# Side-chain swaps in a minibinder against a Microbulbifer cupin

A methionine on a helix near the C-terminus marks this site on the target, a Cupin 2 conserved barrel domain-containing protein from Microbulbifer. Around it lie helices, strands and loops, which were faced by a 94-residue helical minibinder.

Target sequence: MHCKIAEMKSLMDTPTAQVQAEEAGGMTISHTQFSAGTDFAPLLSGLKDDSCQCPHWGYVLKGEVIVDYSDGQQEKVGAGEAYYLRPGHSVRFEEDTQCVEFSPTDELNEVLAHAGEKMAEFA

Starting binder sequence: NKELKRELKRLKFKLKSTIDMMYLFKFFLTKNYERKMRKIDENAKNMSPEEVERKKRRLRRNYIRFMRRLIKKFMKKIKKLKKEIKKVKKKIKQ

Predicted complex (target, then binder):
Amino acid sequence: MHCKIAEMKSLMDTPTAQVQAEEAGGMTISHTQFSAGTDFAPLLSGLKDDSCQCPHWGYVLKGEVIVDYSDGQQEKVGAGEAYYLRPGHSVRFEEDTQCVEFSPTDELNEVLAHAGEKMAEFA
Amino acid sequence: NKELKRELKRLKFKLKSTIDMMYLFKFFLTKNYERKMRKIDENAKNMSPEEVERKKRRLRRNYIRFMRRLIKKFMKKIKKLKKEIKKVKKKIKQ
């Protein structure tokens, strides 16, 4: 299986965030574009250590991912770098950032469902 | 004047980031609503048509209420930031 980013299903399309994805082999293949100032930490409150437990493997095409781990460590992953985000992380962006990322589909869906429930509680 | 211009740039970035986060939060709230609607449809065979419609109406009402509250919270923050930006712009012109 292979696909062009343009052929992937659009999962998010806002003025400032675009995500396309396809499922294959128990993994979700994502292409993501997030604007500077995006921070996922508020969506993760209530999960273990208020963090994402879904591991991610990926590659930064443009910009920089700031990764905060629940144990206090931080990584900054720039363009041209491959990454592995171990469970217990949160990501944010201080630059416009574009990535291709691979995540176990079931674990990813659990995090996304939690984020949805958290927004209903926030309201 | 350099300090005021730096502060203006910081406030404009914070305003943009706040607006961007509002769209992200709205997206996840909408996806939560859609997921719960699909669950009702998946369980429809175990319910009367009247029970299905009652559950969908309640879910729709909750979604509308949650969306209004979420937007109100962000708009309050946005209005405050816009006022701060106006103050800094006025000081730069003095």

All structures were computed, so every effect on binding described here is a prediction and not a measurement.

The binder's first helix ran from the target's Ala36–Gly37 loop, past Met12 and Leu43, to the helix carrying Glu117 and that methionine, Met119. Its second helix met the target's C-terminal residues. Each design made one swap in the current lead, initially the starting binder, and was compared with that lead.

## Design 1: S17A

Binder Ser17, on the first helix, rested against target Gly37. Swapping it for alanine was predicted to leave the stability of the complex essentially unchanged. Ala17 kept the same contact, suggesting that the hydroxyl contributed little in this setting. The starting binder remained the current lead.

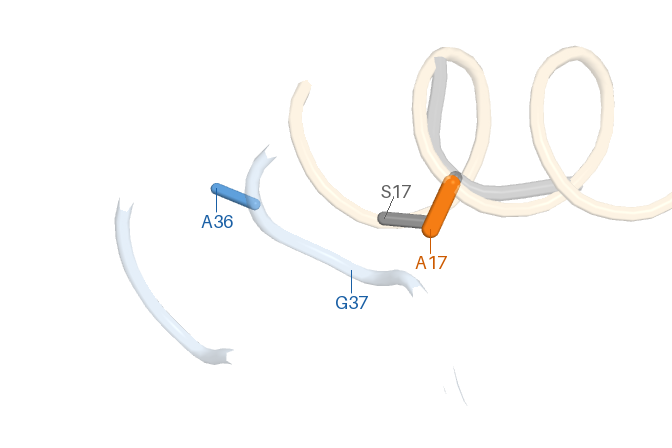
S17A beside target Ala36 and Gly37, with the old side chain in gray, the new one in orange and target residues in blue. Only one of the repeated predictions is pictured each time, with dashes for its possible hydrogen bonds; only those that persist from model to model count as bonds in the text.

## Design 2: Y23S

The ring of binder Tyr23 lay against target Thr14 and Pro15, where a strand gives way to a loop. Serine here was expected to reduce affinity, and the swap was dropped. Ser23 touched only Pro15, while binder Phe27 traded target Leu11 for Thr14. An aromatic face packs well against proline, and serine probably covered too little of this surface.

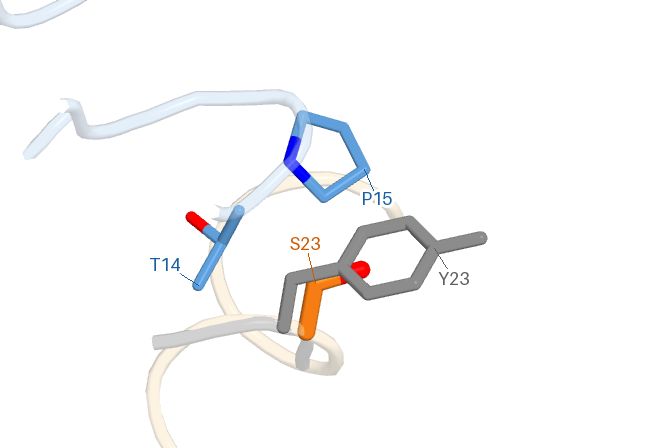
Y23S with target Thr14 and Pro15.

## Design 3: K31Y

Binder Lys31, farther along the first helix, only grazed target Leu11. A tyrosine in its place was predicted to stabilize the complex, and this design became the current lead. Tyr31 packed against target Leu112, and binder Phe28 gained contact with Met119. The ring likely extended the nonpolar interface over a leucine that a flexible, charged lysine was poorly suited to cover.

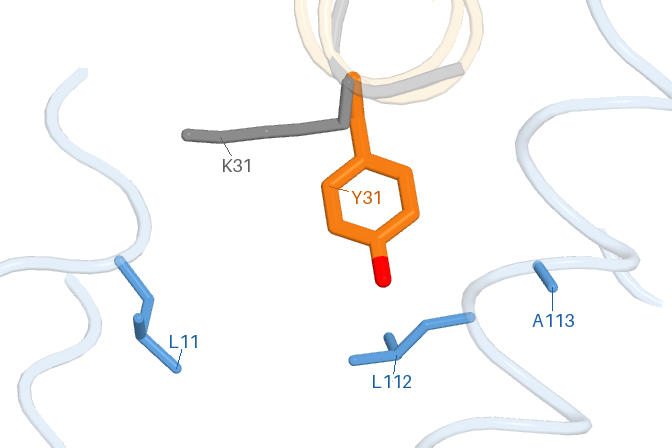
K31Y with target Leu11, Leu112 and Ala113.

## Design 4: N32S

Binder Asn32 sat against Gly116 and Glu117 of the target helix. The swap to serine was predicted to destabilize the complex and was not kept.

Ser32 still touched Gly116 and formed a hydrogen bond to Glu117. Elsewhere, binder Asp20 gained a hydrogen bond to target Thr16, and binder Tyr23 and Phe28 picked up Thr14 and Phe40, respectively. However, Phe28 left Met119, and binder Arg35 lost its salt bridge to Glu117. These mixed changes offered no single clear cause.

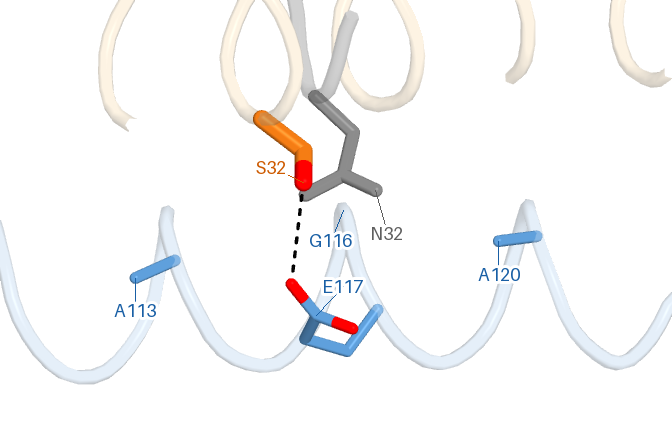
N32S with target Ala113, Gly116, Glu117 and Ala120.

## Design 5: F25Y

Binder Phe25 occupied a nonpolar patch formed by target Pro42, Leu43, Met119 and Phe122. With tyrosine, expected affinity was about the same, so the current lead stood. Tyr25 lost Pro42 but held the rest, suggesting that the retained ring did most of the work.

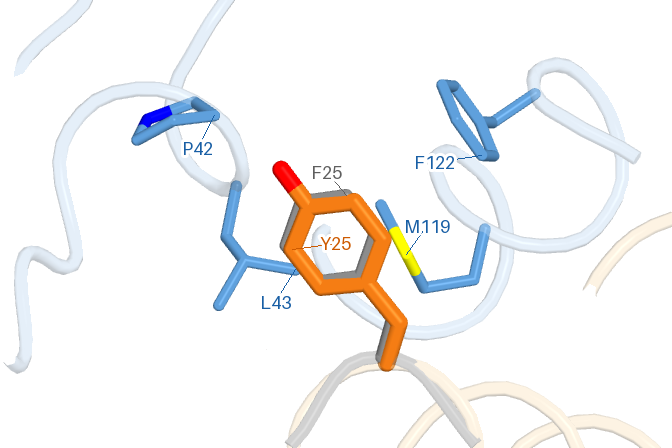
F25Y with target Pro42, Leu43, Met119 and Phe122.

## Design 6: N32G

This swap removed the side chain of binder Asn32, which lay against target Gly116 and Glu117. No appreciable change in stability was predicted, and asparagine was retained.

Gly32 only brushed Gly116. The binder's Phe28 contact with Met119 and its Arg35 salt bridge to Glu117 both disappeared, just as with serine. Those losses alone therefore seemed insufficient to account for N32S, and the contacts did not explain why glycine fared better than serine.

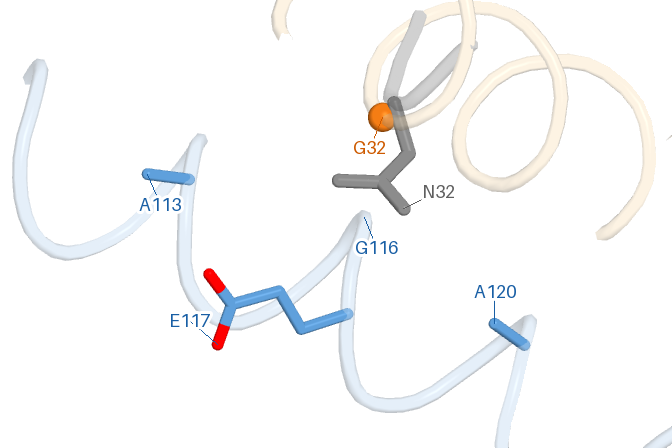
N32G with target Ala113, Gly116, Glu117 and Ala120.

## Design 7: L24E

Binder Leu24 nestled among target Met12, Phe40 and Leu43, near the middle of the interface. Glutamate was predicted to destabilize the complex severely, and the swap was rejected. The binder could no longer be placed reliably on the target, so no new contacts could be assigned. Burying a carboxylate among nonpolar side chains strips away its water without supplying a partner, which was the likely cause.

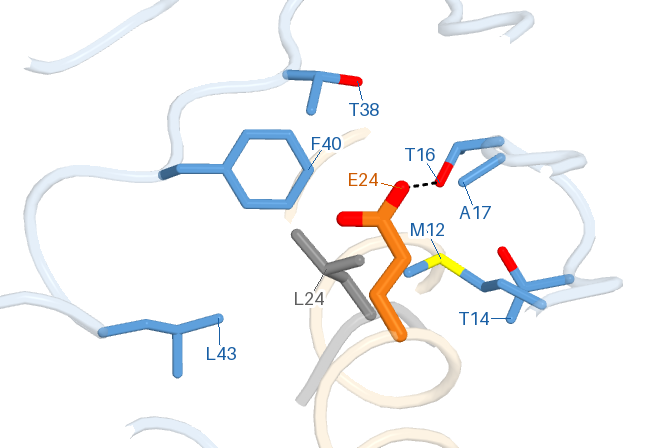
L24E with target Met12, Thr14, Thr16, Ala17, Thr38, Phe40 and Leu43.

## Design 8: R69K

On the binder's second helix, Arg69 touched the target's terminal Ala123. Lysine was expected to reduce affinity, so arginine stayed. Lys69 kept both the positive charge and the Ala123 contact. Binder Phe28 lost Met119, but that had also happened in N32G without a predicted penalty, leaving this result unexplained by the contacts.

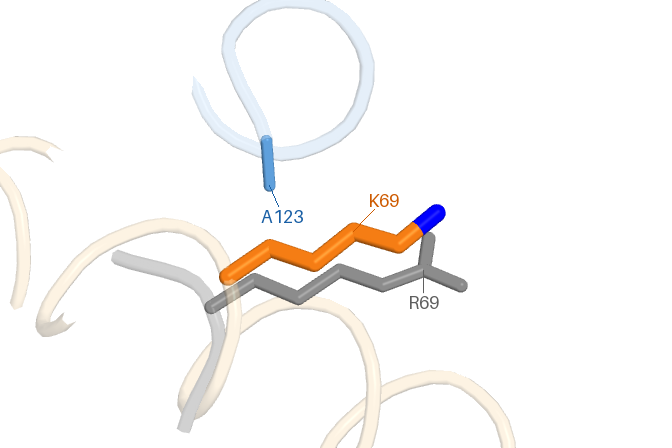
R69K with target Ala123.

## Design 9: K86R

Binder Lys86, near the end of the second helix, had no persistent contact with the target. The swap to arginine was predicted to be neutral for binding and was not adopted. Arg86 also stayed clear of the target, as might be anticipated for a like-charged exchange away from the interface.

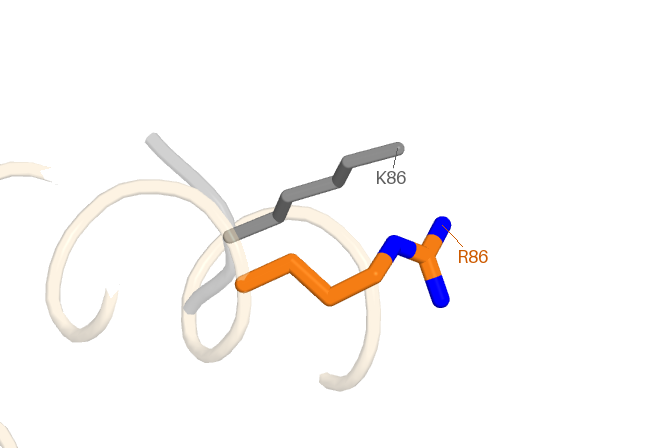
K86R, with no target residue near enough to be drawn.

## Design 10: F25M

Methionine replaced binder Phe25, whose ring contacted target Pro42, Leu43, Met119 and Phe122. The complex was predicted to be destabilized, and the current lead was kept.

Met25 held Met119 and Phe122 but lost Pro42 and Leu43, although binder Met21 picked up Pro42. Tyrosine had given up Pro42 at no evident cost while keeping Leu43. Together, the variants suggested that a broad ring spanned the gap from Leu43 to Met119 better than a slender, flexible chain.

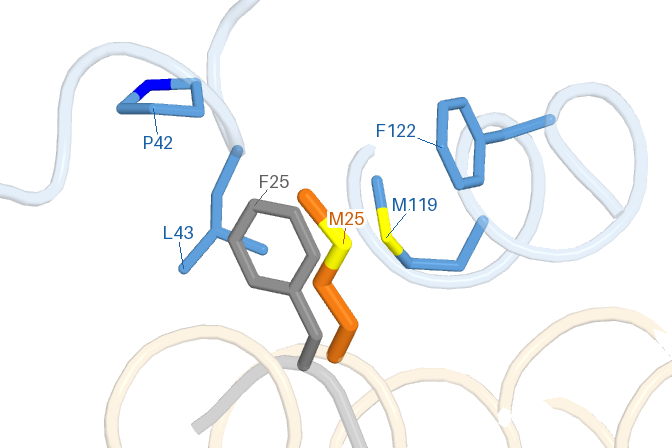
F25M with target Pro42, Leu43, Met119 and Phe122.

## Design 11: Y31G

Binder Tyr31, which packed against target Leu112, was swapped for glycine. This was expected to reduce affinity sharply, and tyrosine was retained. Gly31 made no lasting contact with the target. Losing the cover over Leu112 probably contributed, and glycine's flexibility may also have weakened the binder helix. Of the residues tried here, the predictions favored tyrosine.

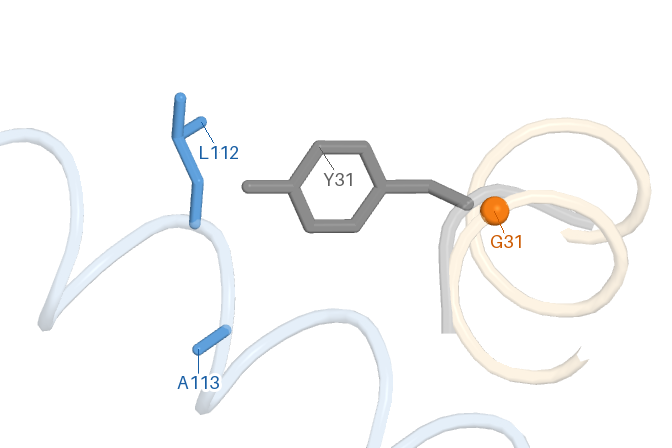
Y31G with target Leu112 and Ala113.

## Design 12: F27M

In the current lead, binder Phe27 lay across Leu11, Met12 and Thr14 on a target strand. A swap to methionine was predicted to destabilize the complex and was set aside. Met27 reached only Met12. As at position 25, nonpolar character alone seemed insufficient, and the breadth of the ring probably mattered.

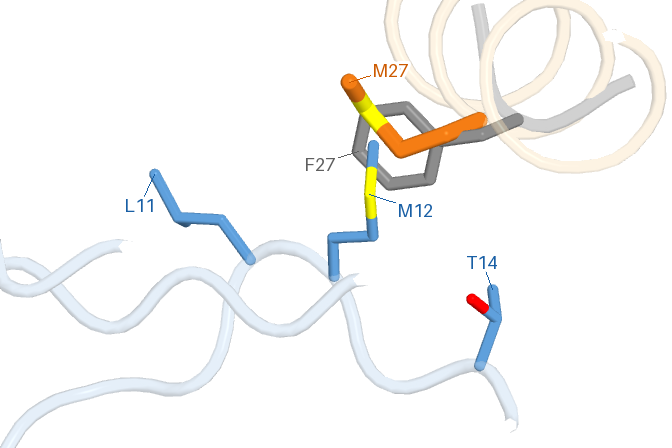
F27M with target Leu11, Met12 and Thr14.

## Design 13: F74Y

Binder Phe74, on the second helix, made only glancing contact with target Phe122. Tyrosine was expected to reduce affinity and was not carried forward. Tyr74 had no stable target contact, binder Phe25 and Leu70 both lost Phe122, and binder Leu24 lost Leu43. The added hydroxyl may have disturbed the packing that positioned these neighbors.

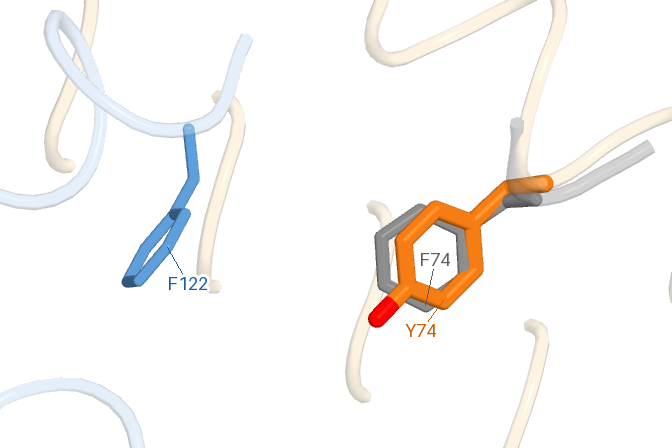
F74Y with target Phe122.

## Design 14: K36E

Binder Lys36 formed a salt bridge with target Glu117. Reversing its charge with glutamate was predicted to have little effect on stability, and the current lead was unchanged. Glu36 did not engage the target, and binder Asn32 also lost contact with Glu117. The bridge was probably worth little, as is common for ion pairs exposed to water.

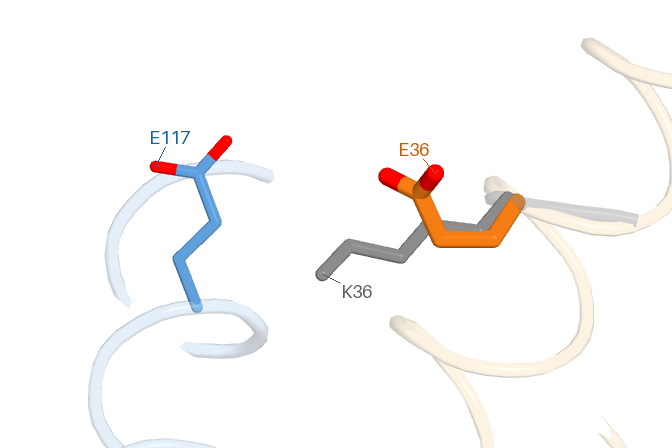
K36E with target Glu117.

## Design 15: S17D

In the current lead, binder Ser17 lightly touched target Ala36 and Gly37. Expected affinity hardly moved with aspartate, so serine stayed. Asp17 skimmed Gly37, binder Phe13 lost Ala36 and Gly37, and binder Leu24 lost Met12. Taken with S17A, this suggested a peripheral position that tolerated small side chains of varied polarity.

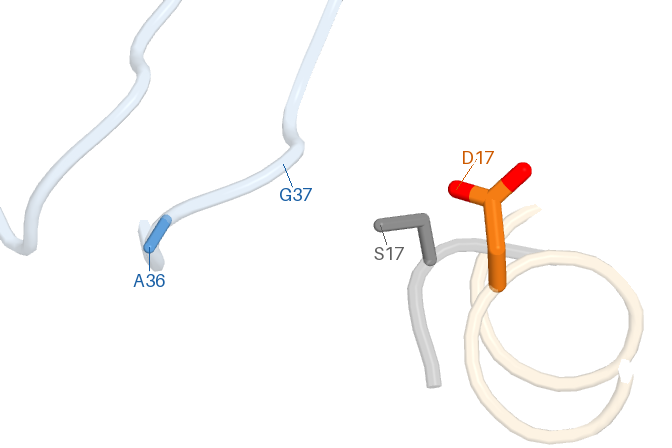
S17D with target Ala36 and Gly37.

## Design 16: F13Y

Binder Phe13 rested on the target loop at Ala36 and Gly37. The swap to tyrosine was expected to enhance affinity, making F13Y/K31Y the current lead.

Tyr13 itself touched only Gly37, but its neighbors gained contacts. Binder Lys16 packed against target Ala36, Ser17 formed a hydrogen bond to the backbone of Gly37, and Asp20 formed one to target Ser35. A more polar ring may have suited this edge and let the helix settle against the loop, although the contacts showed no direct role for the hydroxyl.

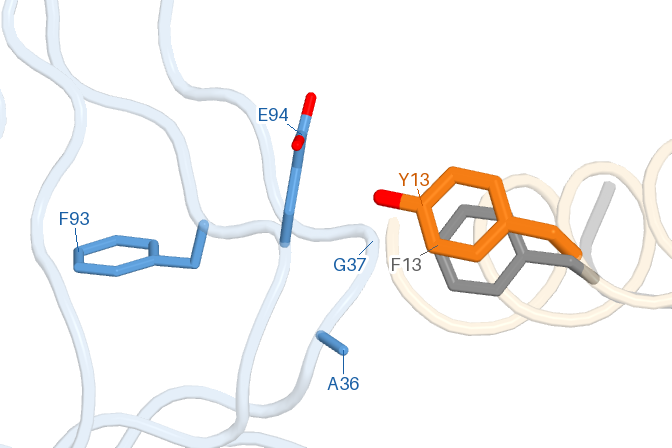
F13Y with target Ala36, Gly37, Phe93 and Glu94.

## Design 17: D20A

Binder Asp20 packed against target Thr16 and was hydrogen-bonded to Ser35. Alanine was predicted to stabilize the complex, and the swap joined the current lead.

Ala20 kept the Thr16 contact without the hydrogen bond. Binder Tyr13 gained target Glu94, Tyr23 gained Thr14, and Lys16 exchanged a hydrogen bond to the Ala36 backbone for a salt bridge with Asp96. Binder Leu29 lost Ala120, and Lys73 lost its hydrogen bond to the Phe122 backbone. Alanine favors helices and avoids the cost of partly burying a charge, either of which may have outweighed the lost bonds.

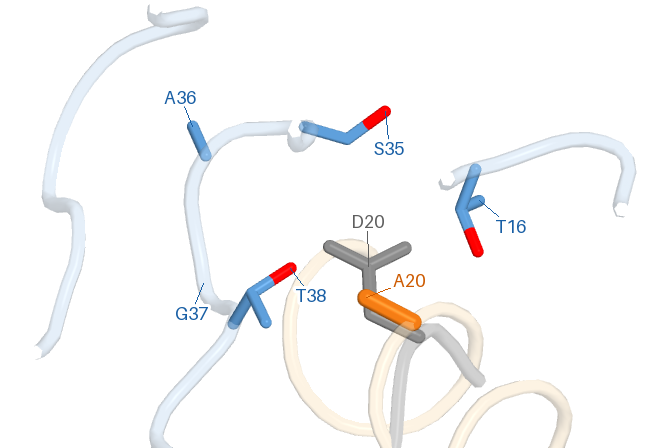
D20A with target Thr16, Ser35, Ala36, Gly37 and Thr38.

## The resulting binder

The best design overall was F13Y/D20A/K31Y. It was expected to enhance affinity greatly relative to the starting binder, and its interface was modeled with confidence.

Final binder sequence: NKELKRELKRLKYKLKSTIAMMYLFKFFLTYNYERKMRKIDENAKNMSPEEVERKKRRLRRNYIRFMRRLIKKFMKKIKKLKKEIKKVKKKIKQ

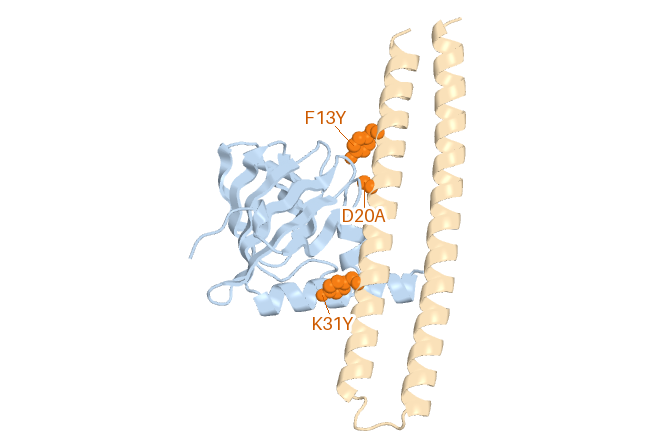
The whole final complex, with the target in pale blue, the binder in pale orange and the side chains that differ from the start as orange spheres.

## What the target wants from a binder

The predictions favored a continuous nonpolar face on the binder's first helix, with Leu24 set among target Met12, Phe40 and Leu43. Around it, they favored aromatic rings at binder position 23 over Thr14 and Pro15, at 25 between Leu43 and Met119, at 27 along Leu11 and Met12, and at 31 against Leu112. Binder Phe28 also contacted much of this surface, though it was never swapped.

Beside the target's loops, the predictions preferred tyrosine at binder position 13 and a small, uncharged alanine at 20. Positions 17, 36 and 86 tolerated the swaps tried, and a polar contact did not by itself signal higher predicted affinity.

The predictions weighed most heavily against glutamate at binder position 24 and glycine at 31. They also disfavored serine at 23 or 32, methionine at 25 or 27, and even the conservative R69K and F74Y swaps on the second helix.